# Editing a minibinder against a Pseudomonas ribbon-helix-helix protein

Target, a ribbon-helix-helix domain-containing protein from Pseudomonas: MMLRSAERELKLLHREVEIRHDPFVEDFNMTLAQPHSKSVRLNGLATCLRLENVYWNILSGIASSNECSVNAVLSYIDREVHLRYGGVKNFSGLIRVVCVAHLLKGDCLENSHV

Starting binder: NYYYYYYYAFNYYYFRRLLLLLGGGYYYYSREAGTRFVQRLLRMSPEEKRRIRKSEGFQKALRDFLNQ

Co-folded model of the target and the binder:
Amino acid sequence: MMLRSAERELKLLHREVEIRHDPFVEDFNMTLAQPHSKSVRLNGLATCLRLENVYWNILSGIASSNECSVNAVLSYIDREVHLRYGGVKNFSGLIRVVCVAHLLKGDCLENSHV
Amino acid sequence: NYYYYYYYAFNYYYFRRLLLLLGGGYYYYSREAGTRFVQRLLRMSPEEKRRIRKSEGFQKALRDFLNQ
């Protein structure tokens, strides 16, 4: 049974990669997919960062939750990745992954940790 | 146990591809796909998110992405 279930899940994943119409994703907001470049200051240095609108929105939420600016959030991530990994090839890509990891934590609905 | 192996492999390769899409490896193809996944995350239950976060497949995919 579990073997057939895993095969079913693999088929569903394959279909999603083929970019089909799916009722689950019918209300996809294409505005969230629009990229925007913003000039940001990372630890004293001005840089240009291009991210889709959905990520700017998530970054704003992270900043509000920590009572700091988006620039401070980005500067923190930049410092941490430099310290742990010596930097990254694609900072925008790292930010997208950090945003996904943040959403996976699910703070308010997991507030009890039980 | 075959179902554990298939479950682990499914999660690993799914998240490996997803992280590569998010990280810019397939940028021209992945912009909409990445954003679709994020919209799904915004609607996921806390339990579903916890399962993904704690899965060995996702954790290995994340480590591999960060160590490339």

All structures and binding outcomes here are computed predictions, not measurements.

## Trial 1: Thr35 to Val

Is binding worse or better with Thr35 to Val in the binder's second helix?

Prediction: Better. Threonine packs against target Phe28, Leu32, Ala33 and Val54; valine keeps these and adds target Glu52. Replacing a hydroxyl with a methyl probably suits this mostly nonpolar patch. This design becomes the parent for further edits.

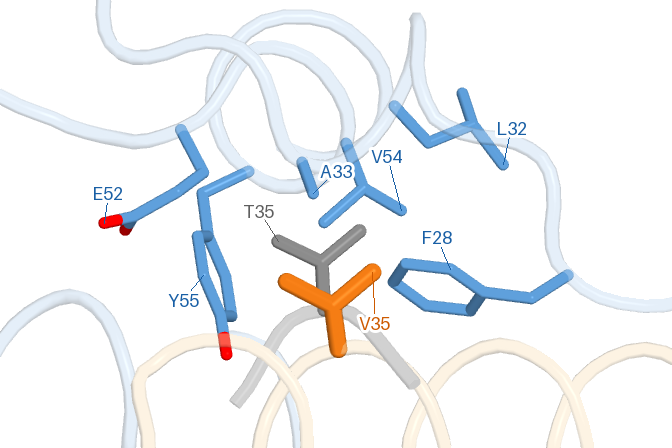
Thr35 to Val near target Phe28, Leu32 and Val54, with the old side chain gray, the new one orange and target residues blue. The close-ups each come from a single predicted structure, whose polar contacts are dashed; a bond that most other predictions lack is treated as absent in the text.

## Trial 2: Val35 to Ile

Val35 to Ile would impair recognition of the target. True?

Prediction: Not true; recognition stays about steady. The binder shifts, and isoleucine loses target Leu32 and Val54, while binder Lys49 gains a hydrogen bond to the backbone of target Leu103. The extra carbon seems to offer no advantage, and valine stays.

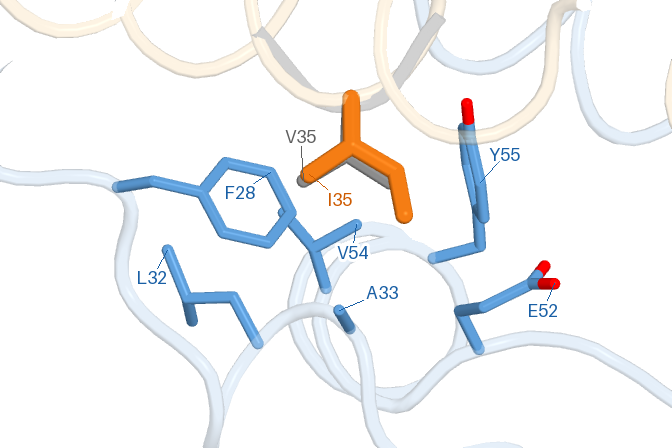
Val35 to Ile beside target Phe28, Ala33 and Glu52.

## Trial 3: Leu19 to Ile, Leu41 to Ala

Are Leu19 to Ile and Leu41 to Ala expected to enhance or reduce affinity?

Prediction: Neither. In the first helix, isoleucine meets target Val97 as leucine does. In the second, alanine keeps target Leu103 but loses Val100 and Leu104, suggesting that some bulk here is dispensable. The parent stands.

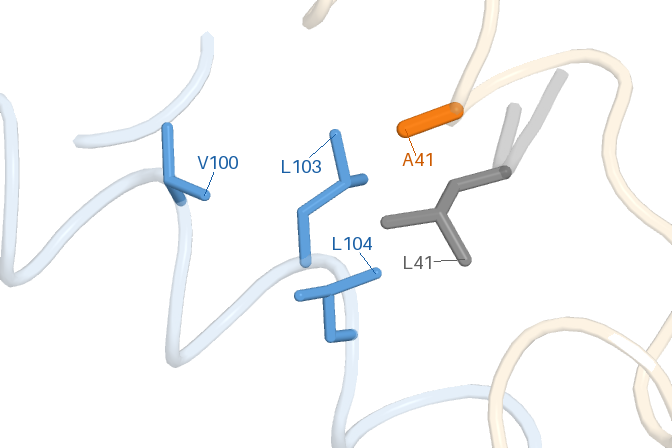
Leu41 to Ala near target Val100, Leu103 and Leu104.

## Trial 4: Gly24 to Ser, Leu62 to Gln

Does binding get worse or better with Gly24 to Ser and Leu62 to Gln?

Prediction: Worse. Position 24 only grazes target Asn90 either way. In the fourth helix, Leu62 brushes target Val97 and Cys108, glutamine brushes Ala101 instead, and binder Leu66 loses target Tyr85. A polar amide may suit this nonpolar area poorly, though serine could also contribute. Both are dropped.

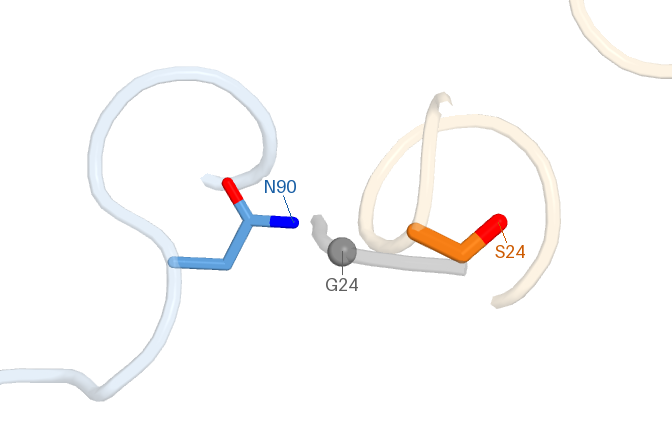
Gly24 to Ser beside target Asn90.

## Trial 5: Tyr2 to Ile, Arg40 to Gln

Would Tyr2 to Ile with Arg40 to Gln impair recognition?

Prediction: No; it holds roughly steady. Position 2, in a loop, makes no lasting target contact before or after. In the second helix, Gln40 packs against target Arg20 where arginine has no regular partner, but without evident benefit. The parent is unchanged.

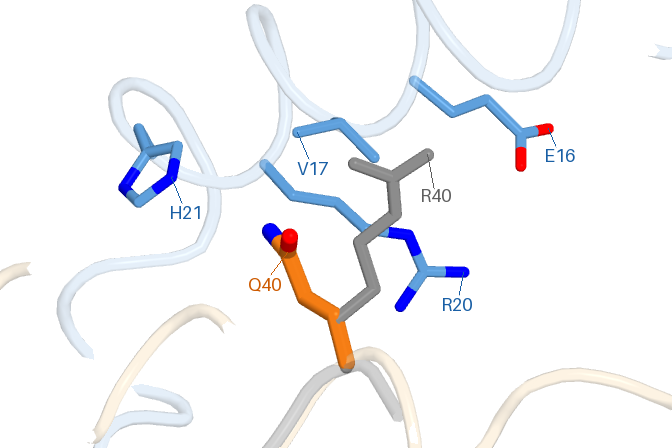
Arg40 to Gln near target Arg20 and His21, with the old binder laid onto the new pose.

## Trial 6: Arg17 to Met, Leu19 to Tyr

Should Arg17 to Met and Leu19 to Tyr, both in the first helix, raise or lower affinity?

Prediction: Lower it greatly. The variant cannot be placed reliably on the target. In the parent, Arg17 has no stable target contact, while Leu19 rests on target Val97. Since isoleucine is tolerated at 19, tyrosine may be too bulky, but the edits cannot be separated. Neither is kept.

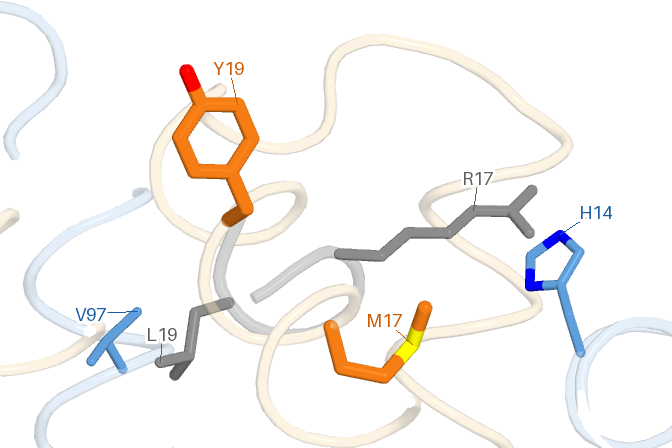
Arg17 to Met and Leu19 to Tyr, laid onto the parent's pose near target His14 and Val97.

## Trial 7: Leu41 to Glu, Ile52 to Met

Is binding worse or better with Leu41 to Glu and Ile52 to Met?

Prediction: Far worse. No dependable bound arrangement emerges. In the parent, Leu41 packs against target Val100, Leu103 and Leu104, and Ile52, in the third helix, also meets Leu104. Alanine is tolerated at 41, so burying a charge is a likelier problem than losing leucine; methionine may contribute too. Both are discarded.

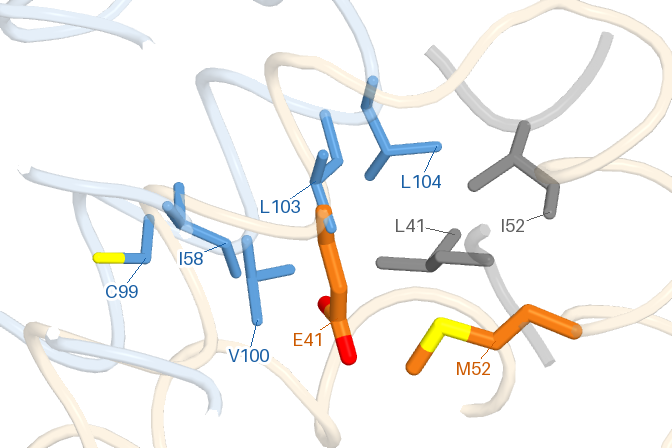
Leu41 to Glu and Ile52 to Met, laid onto the parent's pose near target Val100, Leu103 and Leu104.

## Trial 8: Gly23 to Ala, Tyr26 to Glu

Gly23 to Ala with Tyr26 to Glu would impair recognition. True?

Prediction: Not true; recognition improves. Ala23 keeps glycine's backbone hydrogen bond to target Asn90 and adds packing on target Gly93. Its methyl may fill a gap and steady the first helix. In the following loop, Glu26 lightly touches target Asn90, whereas tyrosine has no settled contact. The pair shares the credit and enters the parent.

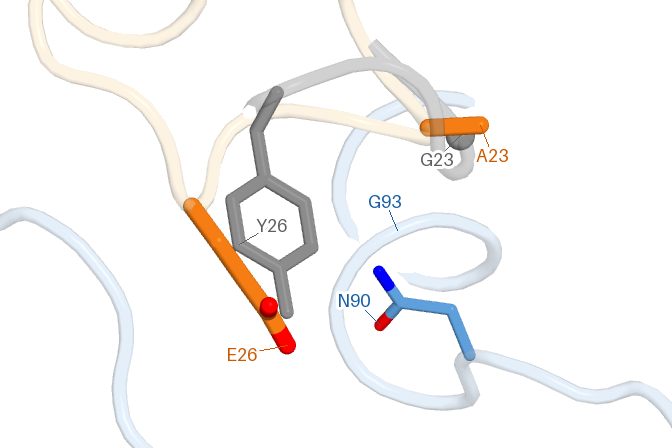
Gly23 to Ala and Tyr26 to Glu near target Asn90 and Gly93, with the old binder laid onto the new pose.

## Trial 9: Tyr6 to Ala, Lys49 to Arg

Are Tyr6 to Ala and Lys49 to Arg expected to enhance or reduce affinity?

Prediction: Reduce it. Loop position 6 has no consistent target contact in either form. In the third helix, Arg49 keeps lysine's packing on target Leu104 and adds a hydrogen bond to the target's Leu103 backbone. These contacts do not explain the decline. The parent remains.

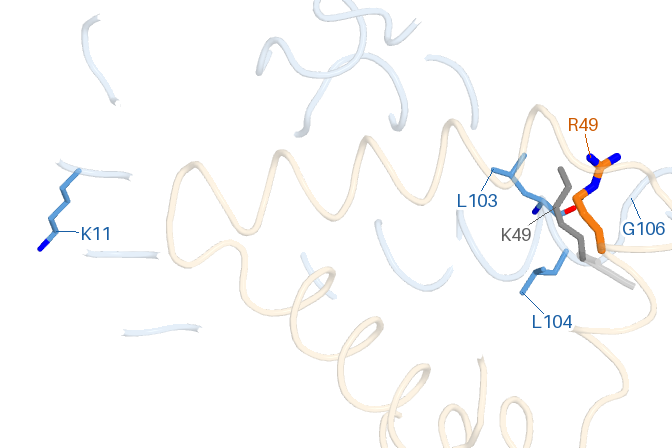
Lys49 to Arg beside target Leu103 and Leu104.

## Trial 10: Leu22 to His, Arg53 to Val

Does binding worsen or improve with Leu22 to His and Arg53 to Val?

Prediction: It worsens sharply, leaving no trustworthy pose. In the parent's first helix, Leu22 packs against target Arg96, Val97 and Val100, a setting that may disfavor polar histidine. In the third, Arg53 meets target Leu104 and Lys105 and hydrogen-bonds to the Leu104 backbone, which valine's side chain cannot do. Either edit could be responsible, and neither is kept.

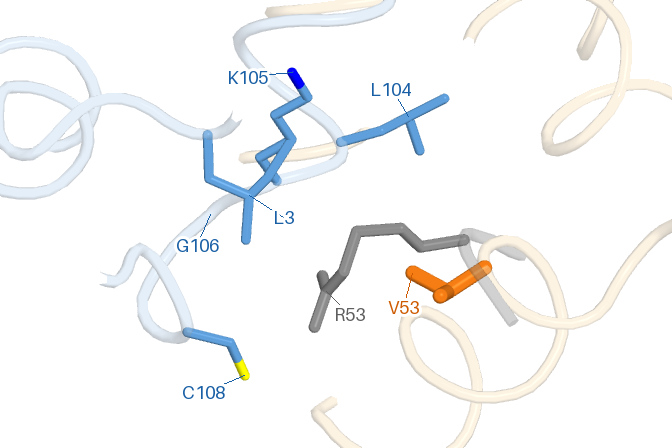
Arg53 to Val, laid onto the parent's pose near target Leu104 and Lys105.

## Trial 11: Ile52 to Ala

Would Ile52 to Ala impair recognition?

Prediction: Yes, it would. Isoleucine packs against target Leu104; alanine loses regular contact with the target, and the binder sits differently. A methyl is probably too short to hold this spot. Isoleucine stays.

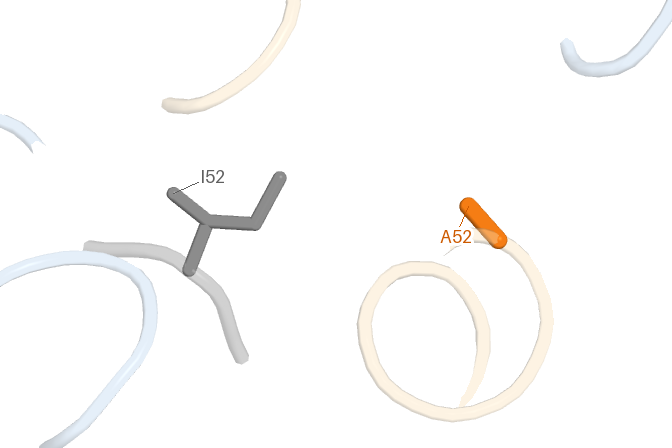
Ile52 to Ala, with the old binder laid onto the new pose and no target residue close enough to draw.

## Trial 12: Leu42 to Glu, Lys54 to Arg

Should Leu42 to Glu and Lys54 to Arg strengthen or weaken affinity?

Prediction: Weaken it. Leu42, in the second helix, packs against target Leu103, and glutamate loses that contact. Position 54 has no lasting target partner either way, so a charge beside the nonpolar surface is the likelier cause. Both are dropped.

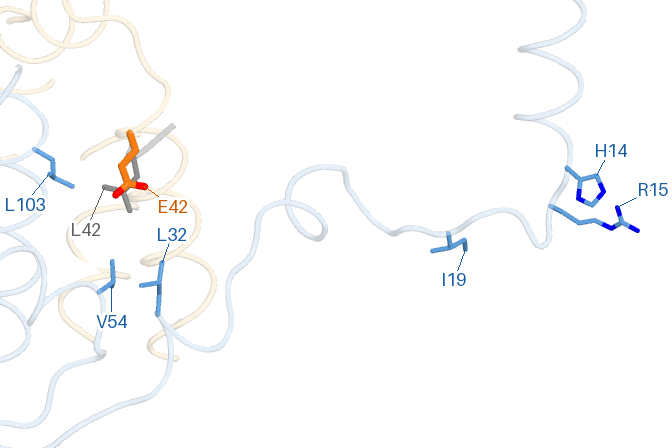
Leu42 to Glu near target Leu32, Val54 and Leu103.

## Trial 13: Met44 to Leu

Is binding worse or better with Met44 to Leu?

Prediction: Far worse. The binder shifts, yet neither side chain at this loop position touches the target consistently, so the contacts leave the loss unexplained. Methionine stays.

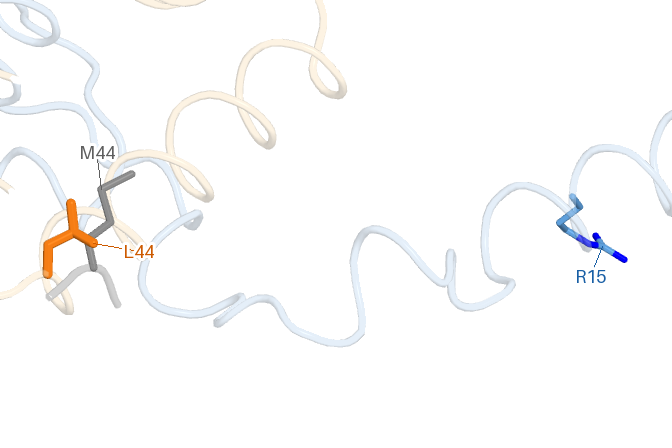
Met44 to Leu near target Arg15.

## Trial 14: Arg40 to Ile, Phe58 to Tyr

Arg40 to Ile with Phe58 to Tyr would impair recognition. True?

Prediction: Not true; it improves. Ile40 just brushes target Glu26, where arginine has no steady partner, and Tyr58, in the fourth helix, retains phenylalanine's packing on target Leu104. As the binder shifts, its Tyr5 and Tyr7 meet target Arg20, and its Tyr6 forms a backbone hydrogen bond with target His21. This added surface may outweigh contacts lost at target Glu52 and Tyr55. Both edits join the parent, with neither singled out.

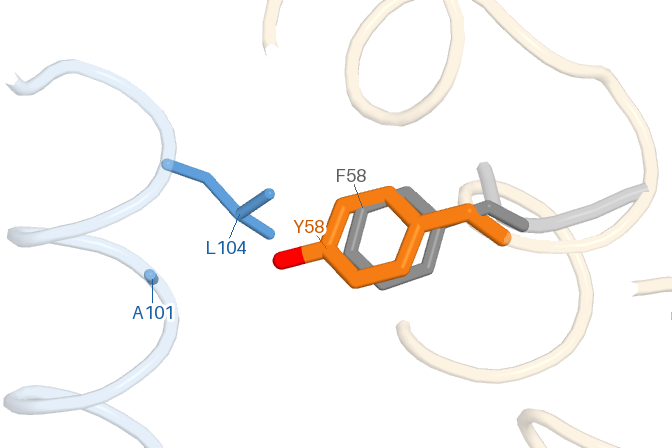
Phe58 to Tyr near target Ala101 and Leu104, with the old binder laid onto the new pose.

## Trial 15: Ile52 to Ala

In this parent, is Ile52 to Ala expected to enhance or reduce affinity?

Prediction: Reduce it greatly. Isoleucine now packs against both target Ile19 and Leu104, while alanine only skims Leu104. Binder Tyr8, Asn11 and Tyr13 also lose target contacts. Bridging two parts of the target may make isoleucine more valuable than before, and it is retained.

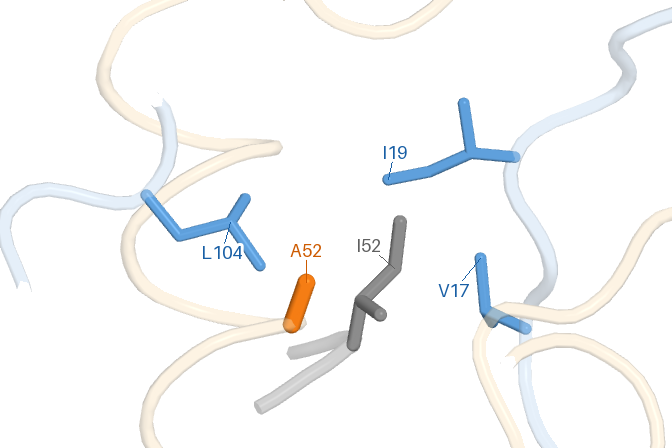
Ile52 to Ala near target Val17, Ile19 and Leu104.

## Trial 16: Arg53 to His

Is binding worse or better with Arg53 to His?

Prediction: Better. Histidine gives up arginine's hydrogen bond to the target's Leu104 backbone but packs against both Leu104 and Lys105. A compact, mostly neutral ring may suit a neighboring lysine better than a positive arginine does. That hydrogen bond therefore seems dispensable. The edit is kept.

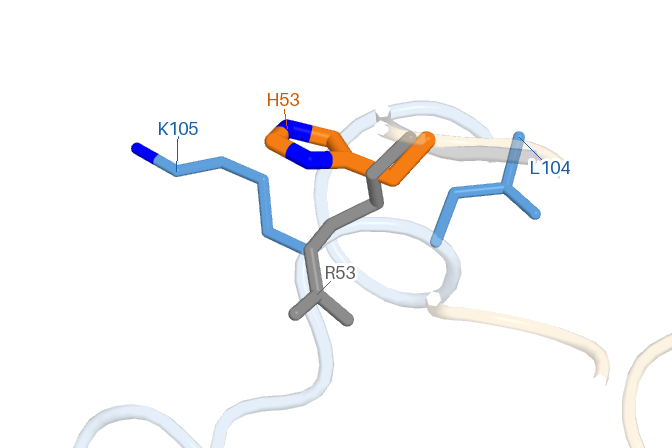
Arg53 to His beside target Leu104 and Lys105.

## What this target wants

The best design, from trial 16: NYYYYYYYAFNYYYFRRLLLLLAGGEYYYSREAGVRFVQILLRMSPEEKRRIHKSEGYQKALRDFLNQ

It carries Gly23 to Ala, Tyr26 to Glu, Thr35 to Val, Arg40 to Ile, Arg53 to His and Phe58 to Tyr. It is predicted to bind far better than the start, through a confidently modeled interface.

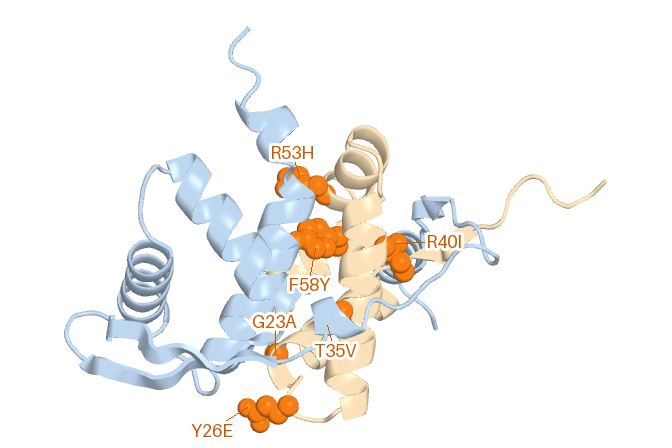
The final complex, with the target pale blue, the binder pale orange and changed side chains as orange spheres.

The predictions favor nonpolar packing along the target helix bearing Val97, Val100, Leu103 and Leu104, supplied by binder Leu19, Leu22, Phe37, Leu41 and especially Ile52, with rings at 53 and 58. They favor a compact valine at binder position 35 against target Phe28, Leu32 and Val54. Binder Ala23, Glu26, Ile40 and Tyr58 are supported only as the pairs in which they arrive.

In the final model, binder Tyr6, Tyr8 and Phe10 also form backbone hydrogen bonds with target His21, Ile19 and Val17, and binder Met44 packs on target Ile19.

The predictions disfavor alanine at binder position 52 and leucine at 44. Less certainly, because these come from paired edits, they disfavor tyrosine at 19 and polar or charged side chains at 22, 41, 42 and 62.